# An antibody Fv against the FDX-ACB domain of phenylalanine–tRNA ligase

The surface this antibody covers is mostly beta strand, with exposed hydrophobic side chains beside acidic ones and a charged loop along one edge. It belongs to the FDX-ACB domain of the phenylalanine–tRNA ligase beta subunit from Bacillus cereus.

Target sequence: PRFPSMTRDMAVVVTKETKAGEMKQVIAEAGGELLKDVTLFDLYEGEKMEEGKKSLAFSMTYFDAERTLTDEEVTEAHNRVLTTVEEKFGAELR

Starting Fv: VH: QVQLQQSGPRLVRPSQTLSLTCAISGDSVSSKYQGWSWIRQSPSRGLEWLGRTRLFFEWFNDYAVSVKSRITVNPDTSRNQFTLQLNSVTPEDTALYYCARLDRLRGAFDIWGQGTLVTVSS VL: QSALTQPASVSGSPGQSITISCTGTSSNIGAYDWVSWYQQHPDKAPKVLLYEVDKRASGVSSRFSGSKSGNTASLTISGLQAEDQADYHCSSLADNSQWVFGGGTKLTVL

A model of the two together, with the target as the first chain:
């Protein structure tokens, strides 16, 4: 992009039945127009997890084609993502 | 340029431990968005993922079900490398072994070592 | 065990298009978009061609394209050239943090 981007990560513990693709869509919607890319970059279901649980990690990239974003507005969008994921999936932030 | 350089013995006797090392240049074994994997190739099995390690808060490992009881993959941050140990080998473990970097944002093995042909034989 | 099925071989003439299939299950290709394709020439390590089903790695010709429907991913090579003669492998993330590969397809350019 022509202007700098900012990246924020989110890692959550969810039930094994939780679909990563469904969560990715919810993240994209909650982040709004500033959120340009959502990528799952880790999935862990091994013995370090509580039974019935798994860990998912997403990387979010925020930018605008016309301007440089402030840290405050990115943080606000990212907090909206975190809250939405917690509410919709019962996710526990790591 | 990121490069992976493999080392280790090419002949291992049955029941012994196969040990290989993969040295990393141009990147760090502790890089957040990378995973460090071992993959082997044989005529009968094709490419077979064995396991990986990566740093995410702490070191996590994932191992292929077929070798989980015998395999260990360890990072070595001081030497910027990672290792494979495969215990109790048999002739069926004879294969061309690769180390490979998993680009965790793309979900693909984007950098591969040169390969080490390991023969398990008396 | 989440093995991916590829045809053992395919062939084509220069200038033609060919497609290599990679069929898995709902616990791998059907569940995740982390599907990738690799080209391997004799005595060389595999080289990534595509990631995330249809995205080309840096420097890879637009003649290589990918798609996925249900549990099957496909690699299409258009405008076939002699240097495309190689082995092609697919890979996918699978449930329980496993990674699986297909058995490989030998492409012969006639």
């Amino acid at each position: 992009p022509r202007f700098p981007s900012m990246t924020r990560d989110m890692a959550v513990v969810v039930t094994k039945e939780t679909k990563a693709g469904e969560m990715k869509q919810v993240i994209a919607e909650a982040g709004g127009e500033l959120l340009k890319d959502v990528t799952l970059f880790d999935l862990y279901e091994g013995e370090k997890m509580e039974e019935g649980k798994k860990s998912l990690a997403f990387s979010m990239t925020y930018f605008d084609a016309e301007r440089t974003l402030t840290d405050e507005e990115v943080t606000e969008a990212h907090n909206r993502v975190l809250t939405t994921v917690e509410e919709k999936f019962g996710a526990e932030l790591r | 340029q990121v490069q992976l350089q493999q080392s280790g013995p090419r002949l291992v006797r049955p029941s012994q431990t196969l040990s290989l090392t993969c040295a990393i240049s141009g990147d760090s074994v502790s890089s957040k968005y990378q995973g460090w994997s071992w993959i082997r190739q044989s005529p009968s099995r094709g490419l077979e993922w064995l396991g990986r390690t990566r740093l995410f808060f702490e070191w996590f490992n994932d191992y292929a079900v077929s070798v989980k009881s015998r395999i260990t993959v360890n990072p070595d941050t001081s030497r910027n490398q990672f290792t494979l140990q495969l215990n109790s080998v048999t002739p069926e473990d004879t294969a061309l072994y690769y180390c490979a970097r998993l680009d965790r944002l793309r979900g693909a093995f984007d950098i591969w070592g040169q390969g080490t042909l390991v023969t398990v034989s008396s | 065990q989440s093995a991916l099925t590829q045809p053992a071989s395919v062939s084509g003439s220069p200038g033609q298009s060919i497609t290599i299939s990679c069929t898995g299950t709902s616990s791998n290709i059907g569940a995740y978009d982390w599907v990738s394709w690799y080209q391997q020439h004799p005595d060389k390590a595999p080289k990534v061609l595509l990631y995330e089903v249809d995205k080309r790695a840096s420097g890879v010709s637009s003649r290589f394209s990918g798609s996925k429907s249900g549990n099957t991913a496909s690699l299409t090579i258009s405008g076939l050239q002699a240097e495309d003669q190689a082995d092609y492998h697919c890979s996918s993330l699978a449930d329980n943090s496993q990674w699986v590969f297909g058995g490989g397809t030998k492409l012969t350019v006639l």

All structures and outcomes here are computed, and none has been confirmed by experiment. Binder residues are marked HC (heavy chain) or LC (light chain), and numbering runs sequentially along each chain instead of following an antibody scheme. Each step makes one or more substitutions in the template, meaning the best design so far.

## The strands around target Phe41 and Asp42

HC Leu105, in CDR-H3, rests against target Thr39 and Phe41. Does HC Leu105His reduce the predicted affinity? No, it leaves it about as it is, and the template stays. The histidine only grazes target Asp37, Thr39 and Ser59, which suggests that close packing here is not essential.

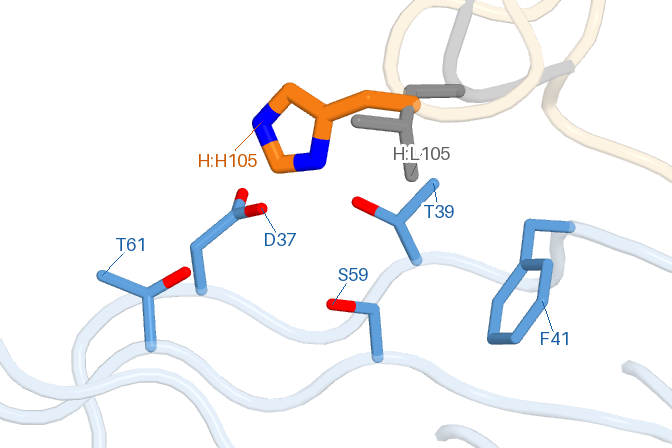
HC Leu105His near target Asp37, Thr39, Phe41 and Ser59, with the old side chain gray, the new one orange and target residues blue. The close-ups each come from a single predicted structure, whose polar contacts are dashed; only those that persist from model to model count as bonds in the text.

HC Arg54, in CDR-H2, forms a salt bridge with target Asp42 and a hydrogen bond to the backbone of target Leu43, while LC Trp34 lies against target Leu40 and Phe41. Is the binder improved by HC Arg54Tyr + LC Trp34Tyr? It appears not; predicted binding worsens greatly, and the pair is dropped. The variant cannot be placed reliably on the target. Losing the arginine's charge is a plausible cause, but this step cannot separate the two substitutions.

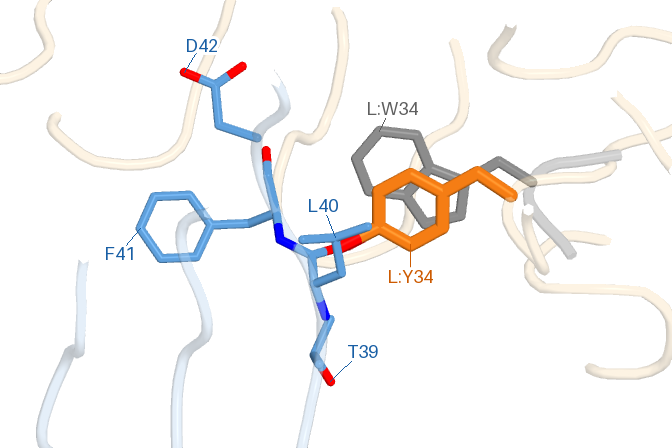
LC Trp34Tyr beside target Thr39, Leu40, Phe41 and Asp42.

HC Tyr33 hydrogen-bonds to target Asp9 and touches target Phe41, and HC Phe56 covers target Ala11, Phe41 and Ala57. Is HC Tyr33Phe + HC Phe56Met a favourable change? It is predicted to be neutral, so the template is unchanged. HC Phe33 loses the hydrogen bond but still meets target Phe41, and HC Met56 lies against target Phe41 and Asp42. Keeping this patch under hydrophobic cover may matter more than keeping the hydroxyl.

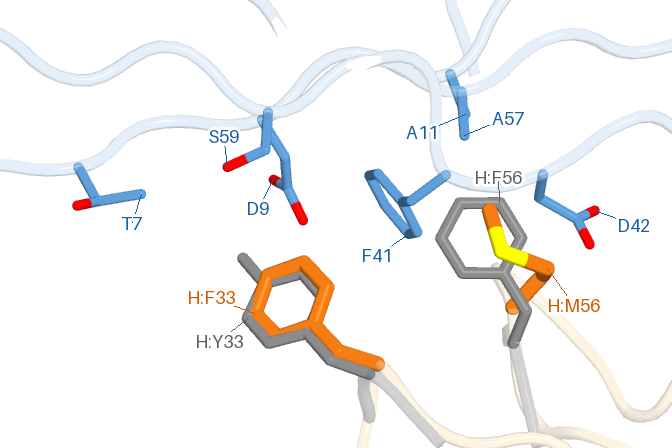
HC Tyr33Phe + HC Phe56Met among target Asp9, Ala11, Phe41, Asp42 and Ala57.

HC Arg54Leu puts a hydrophobic side chain in place of the arginine that holds target Asp42 and the Leu43 backbone. Is this variant a stronger binder? No, it is predicted to be far weaker and is set aside. No dependable bound arrangement emerges. Leucine's side chain can form neither polar bond, and since it is the only change, the arginine looks like an anchor of the interface.

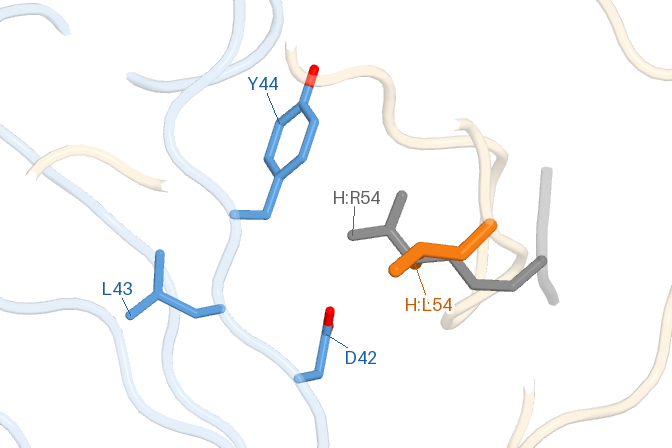
HC Arg54Leu next to target Asp42, Leu43 and Tyr44.

HC Arg104, in CDR-H3, also forms a salt bridge with target Asp42, presses against that residue and target Phe41, and hydrogen-bonds to the latter's backbone. What is the expected effect of HC Arg104Gly? It is expected to enhance binding, and the variant becomes the template. Glycine merely brushes target Leu40 and Phe41, so the contacts do not explain the gain. Perhaps the loop settles better with less bulk or more backbone freedom.

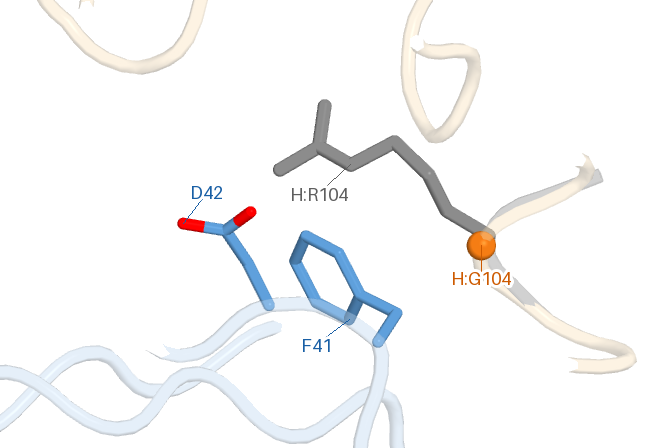
HC Arg104Gly beside target Phe41 and Asp42.

HC Lys32, in CDR-H1, makes a salt bridge with target Asp9. Would HC Lys32His compromise the binder's hold? Probably not; the modelled hold stays about the same, and the template keeps lysine. Histidine hydrogen-bonds to target Asp9 and leans on target Phe41, which may make up for the lost charge pair.

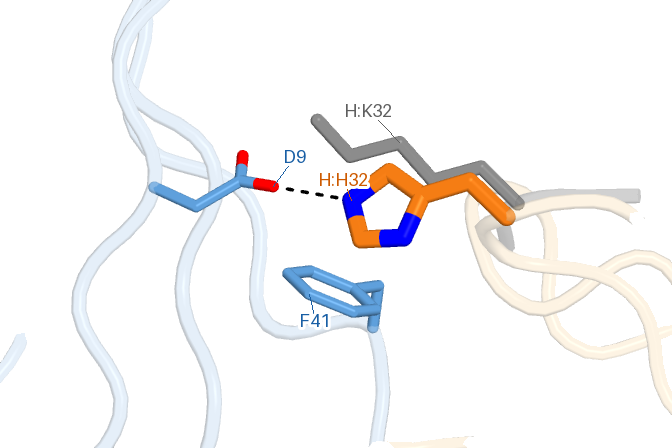
HC Lys32His with target Asp9 and Phe41.

HC Arg52, in CDR-H2, is another salt-bridge partner of target Asp42. Does HC Arg52Asn reduce the predicted affinity? Yes, it does, so the arginine stays. Asparagine makes no lasting contact with the target. It is uncharged and probably too short to reach the carboxylate.

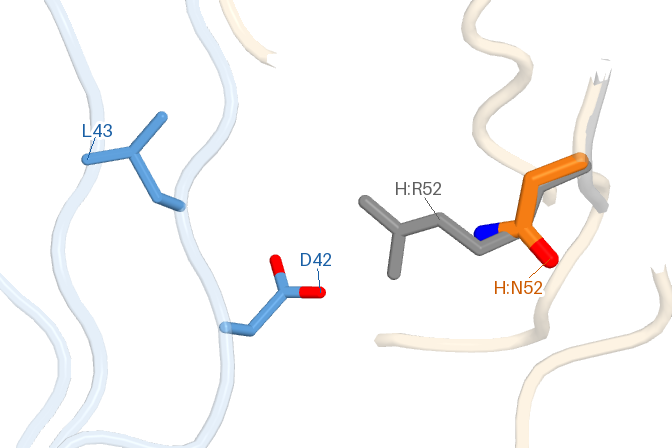
HC Arg52Asn near target Asp42 and Leu43.

## Target Tyr44 and the charged loop

HC Phe60 sits against target Tyr44 and Lys48, whereas HC Arg106, in CDR-H3, has no consistent contact with the target. Is the binder improved by HC Phe60Leu + HC Arg106Gln? In the prediction it appears so, and both substitutions join the template.

HC Leu60 keeps the contact with target Tyr44 but not the one with Lys48, HC Gln106 likewise finds no steady partner, and HC Phe56 now also reaches target Asp42. A smaller side chain may let CDR-H2 seat better, or removing a charge may help CDR-H3, but neither substitution can be credited alone.

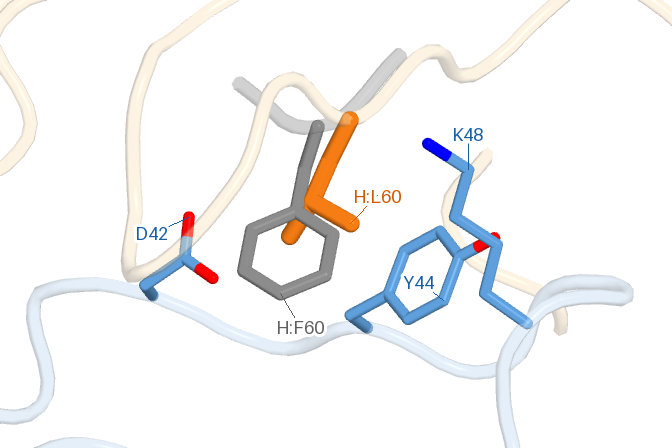
HC Phe60Leu among target Asp42, Tyr44 and Lys48.

LC Asn96, in CDR-L3, makes a backbone hydrogen bond to target Glu45. Is LC Asn96Gly favourable for binding? It is computed to be neither helpful nor harmful, and it is not carried forward. Glycine makes the same bond, and LC Ser97 bonds to the backbone of target Glu45, as it does in the starting design. A main-chain interaction probably asks little of the side chain.

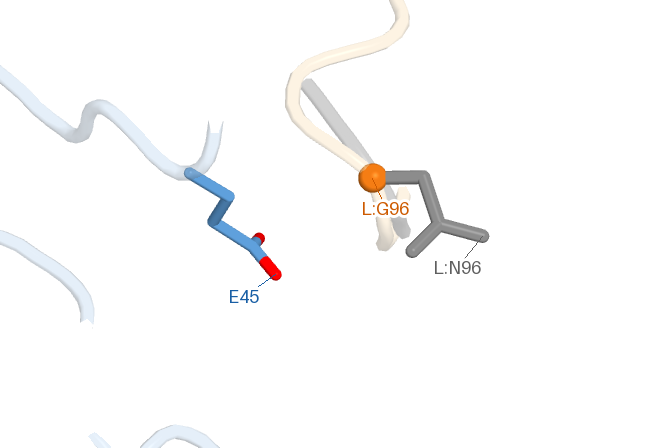
LC Asn96Gly beside target Glu45.

## The target strand from Leu40 to Leu43

HC Arg54Gly removes the side chain that bonds to target Asp42 and the Leu43 backbone. Is this variant a stronger binder? No, it is modelled as much weaker and is discarded, with no trustworthy pose to inspect. Glycine fares badly just as leucine does, so the likely problem is the missing guanidinium group, which supplies both charge and hydrogen bonds.

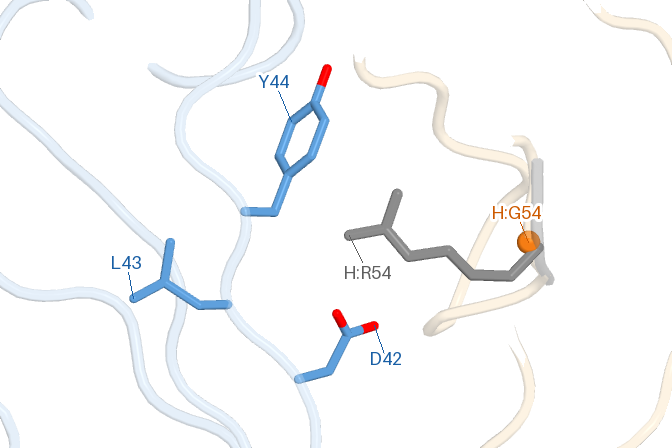
HC Arg54Gly near target Asp42, Leu43 and Tyr44.

HC Gly104 only skims target Leu40 and Phe41. What should we expect from HC Gly104Leu? It is expected to diminish binding, so glycine remains. Leucine does pack against target Phe41, but HC Phe56 loses its contact with target Asp42. Glycine now outranks both a charged and a hydrophobic residue here, suggesting that a large side chain disturbs the surrounding fit.

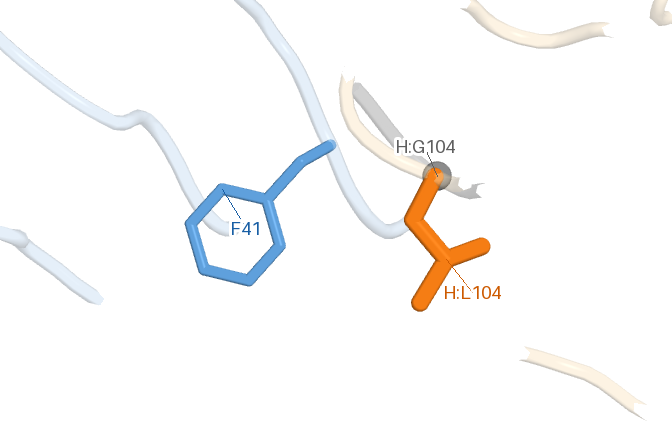
HC Gly104Leu beside target Phe41.

LC Trp34, in CDR-L1, lays its large ring against target Leu40 and Phe41. Would LC Trp34Pro compromise the hold on the target? That seems unlikely; the hold is predicted to tighten, and proline enters the template.

Proline has no stable target contact itself, but LC Tyr32 gains packing against target Ala20 and Leu43, and LC Leu93 against target Leu43. Removing the ring, or reshaping the loop, may let these neighbours move closer.

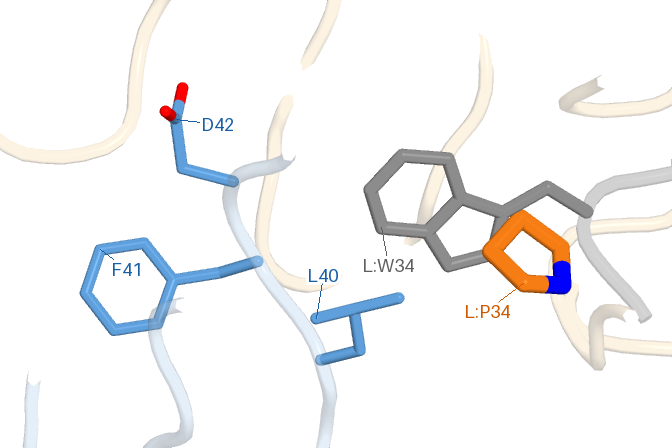
LC Trp34Pro near target Leu40, Phe41 and Asp42.

HC Arg52Tyr puts an aromatic ring where arginine pairs with target Asp42. Does it reduce the predicted affinity? Yes, sharply, and the template stands. Tyrosine scarcely reaches target Asp42, and HC Phe56 loses its contact there, although HC Asp62 picks up one with target Tyr44. Both replacements tried at this position give up the salt bridge, and tyrosine's bulk may add a further cost.

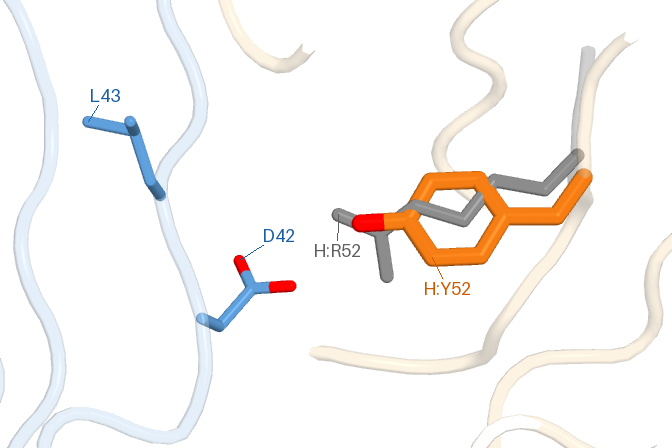
HC Arg52Tyr beside target Asp42 and Leu43.

## The flanks of the central strand

HC Glu58 forms a salt bridge with target Lys48, and HC Asn61 lightly touches target Tyr44. Is the binder improved by HC Glu58Asp + HC Asn61Phe? It appears not; predicted binding hardly changes, and neither is kept. Aspartate preserves the salt bridge, the new ring stays at the fringe of target Tyr44, and HC Asp62 gains contact with that tyrosine. Either acid seems able to serve the lysine.

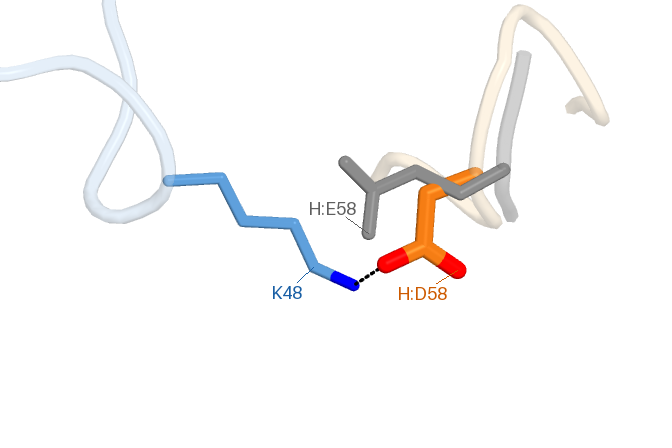
HC Glu58Asp with target Lys48.

While HC Glu58 pairs with target Lys48, LC Tyr32 covers target Ala20 and Leu43. Is HC Glu58Lys + LC Tyr32Asn a favourable change? No, it is predicted to be strongly unfavourable and is left out.

HC Lys58 hardly meets target Lys48, and LC Asn32 has no persistent contact. HC Phe57 comes away from target Ala11 and Arg94, and LC Leu93 from target Leu43, though HC Lys32 gains packing with target Asp9. Charge repulsion, the lost aromatic ring or both could be shifting the binder.

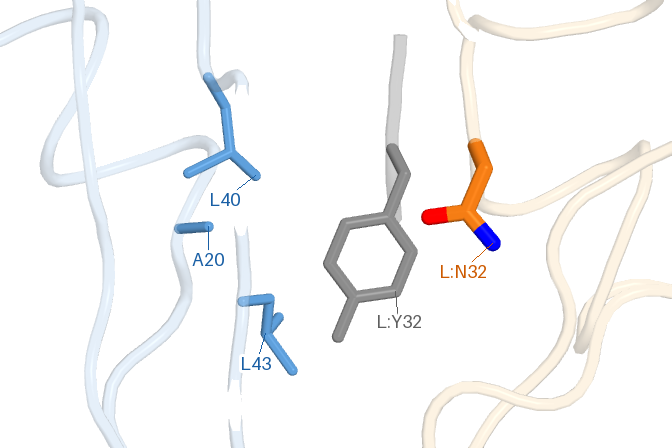
LC Tyr32Asn near target Ala20, Leu40 and Leu43.

HC Leu105 now rests on target Phe41, and LC Ser97 hydrogen-bonds to the backbone of target Leu43 and Glu45. Is the HC Leu105His + LC Ser97Arg variant a stronger binder? No, it is predicted to be far weaker and is not adopted. Its position on the target is too uncertain to read contacts from. Suspicion falls on fitting arginine into serine's small space, because HC Leu105His alone is neutral, although that result comes from an earlier template.

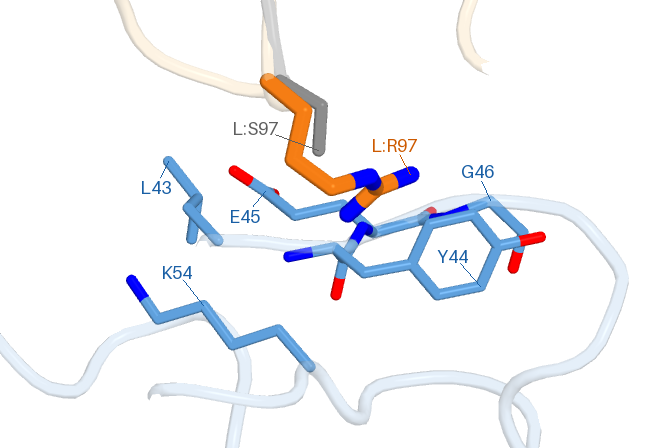
LC Ser97Arg, laid onto the template's pose, near target Leu43, Tyr44, Glu45 and Gly46.

HC Phe56 covers target Ala11, Phe41, Asp42 and Ala57, and HC Leu60 touches target Tyr44. What is the expected effect of HC Phe56Tyr + HC Leu60Ser? It is expected to diminish binding, so the template is retained. Both new residues keep the same partners, but HC Leu105 loses its packing with target Phe41. Burying a hydroxyl may be costly, or serine may offer too little hydrophobic surface; the pair leaves this open.

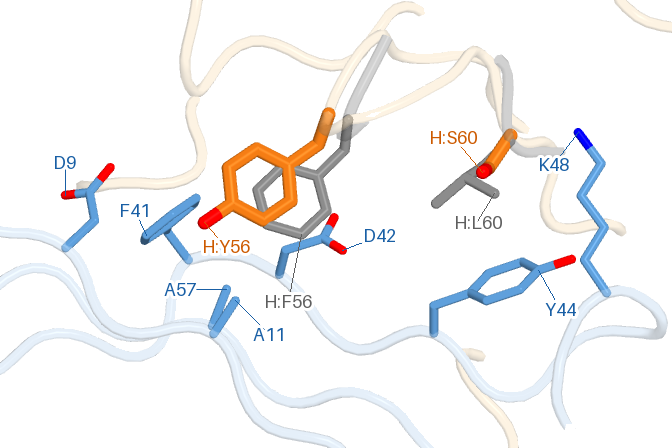
HC Phe56Tyr + HC Leu60Ser among target Ala11, Phe41, Asp42, Tyr44 and Ala57.

## The interface as a whole

The best design overall carries HC Phe60Leu + HC Arg104Gly + HC Arg106Gln + LC Trp34Pro. It is predicted to bind far better than the starting Fv, and its interface is modelled with confidence.

Final Fv: VH: QVQLQQSGPRLVRPSQTLSLTCAISGDSVSSKYQGWSWIRQSPSRGLEWLGRTRLFFEWLNDYAVSVKSRITVNPDTSRNQFTLQLNSVTPEDTALYYCARLDGLQGAFDIWGQGTLVTVSS VL: QSALTQPASVSGSPGQSITISCTGTSSNIGAYDPVSWYQQHPDKAPKVLLYEVDKRASGVSSRFSGSKSGNTASLTISGLQAEDQADYHCSSLADNSQWVFGGGTKLTVL

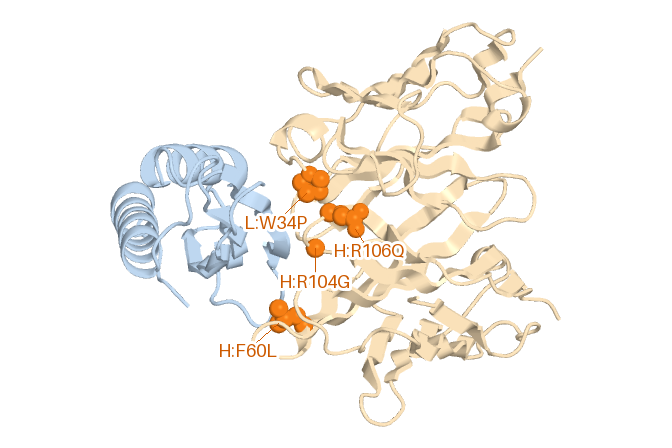
The whole final complex, with the target pale blue, the binder pale orange and the side chains that differ from the start as orange spheres.

Above all, the predictions favour HC Arg52 and HC Arg54 converging on target Asp42, with HC Arg54 also bonding to the target Leu43 backbone. Around this charged centre they favour hydrophobic cover: HC Tyr33, Phe56 and Leu105 over target Phe41, HC Phe57 on target Ala11 and Arg94, HC Leu60 on target Tyr44, and LC Tyr32 and Leu93 on target Leu43. Some of this cover tolerates exchange, notably at HC positions 33, 56 and 105.

At the edges, the favoured design offers target Asp9 a hydrogen-bond donor at HC position 32, target Lys48 an acid at HC position 58, and the target backbone the small, polar LC Ser97. LC Asp33 also pairs with target Lys24, though no step tests it.

The predictions prefer glycine at HC position 104 and proline at LC position 34 to the larger residues tried there, even though those touch the target more. They argue against replacing either CDR-H2 arginine. Less certainly, since the evidence comes from paired substitutions, they also argue against a positive charge facing target Lys48, a long side chain at LC position 97, and more polar residues at LC position 32 or HC positions 56 and 60.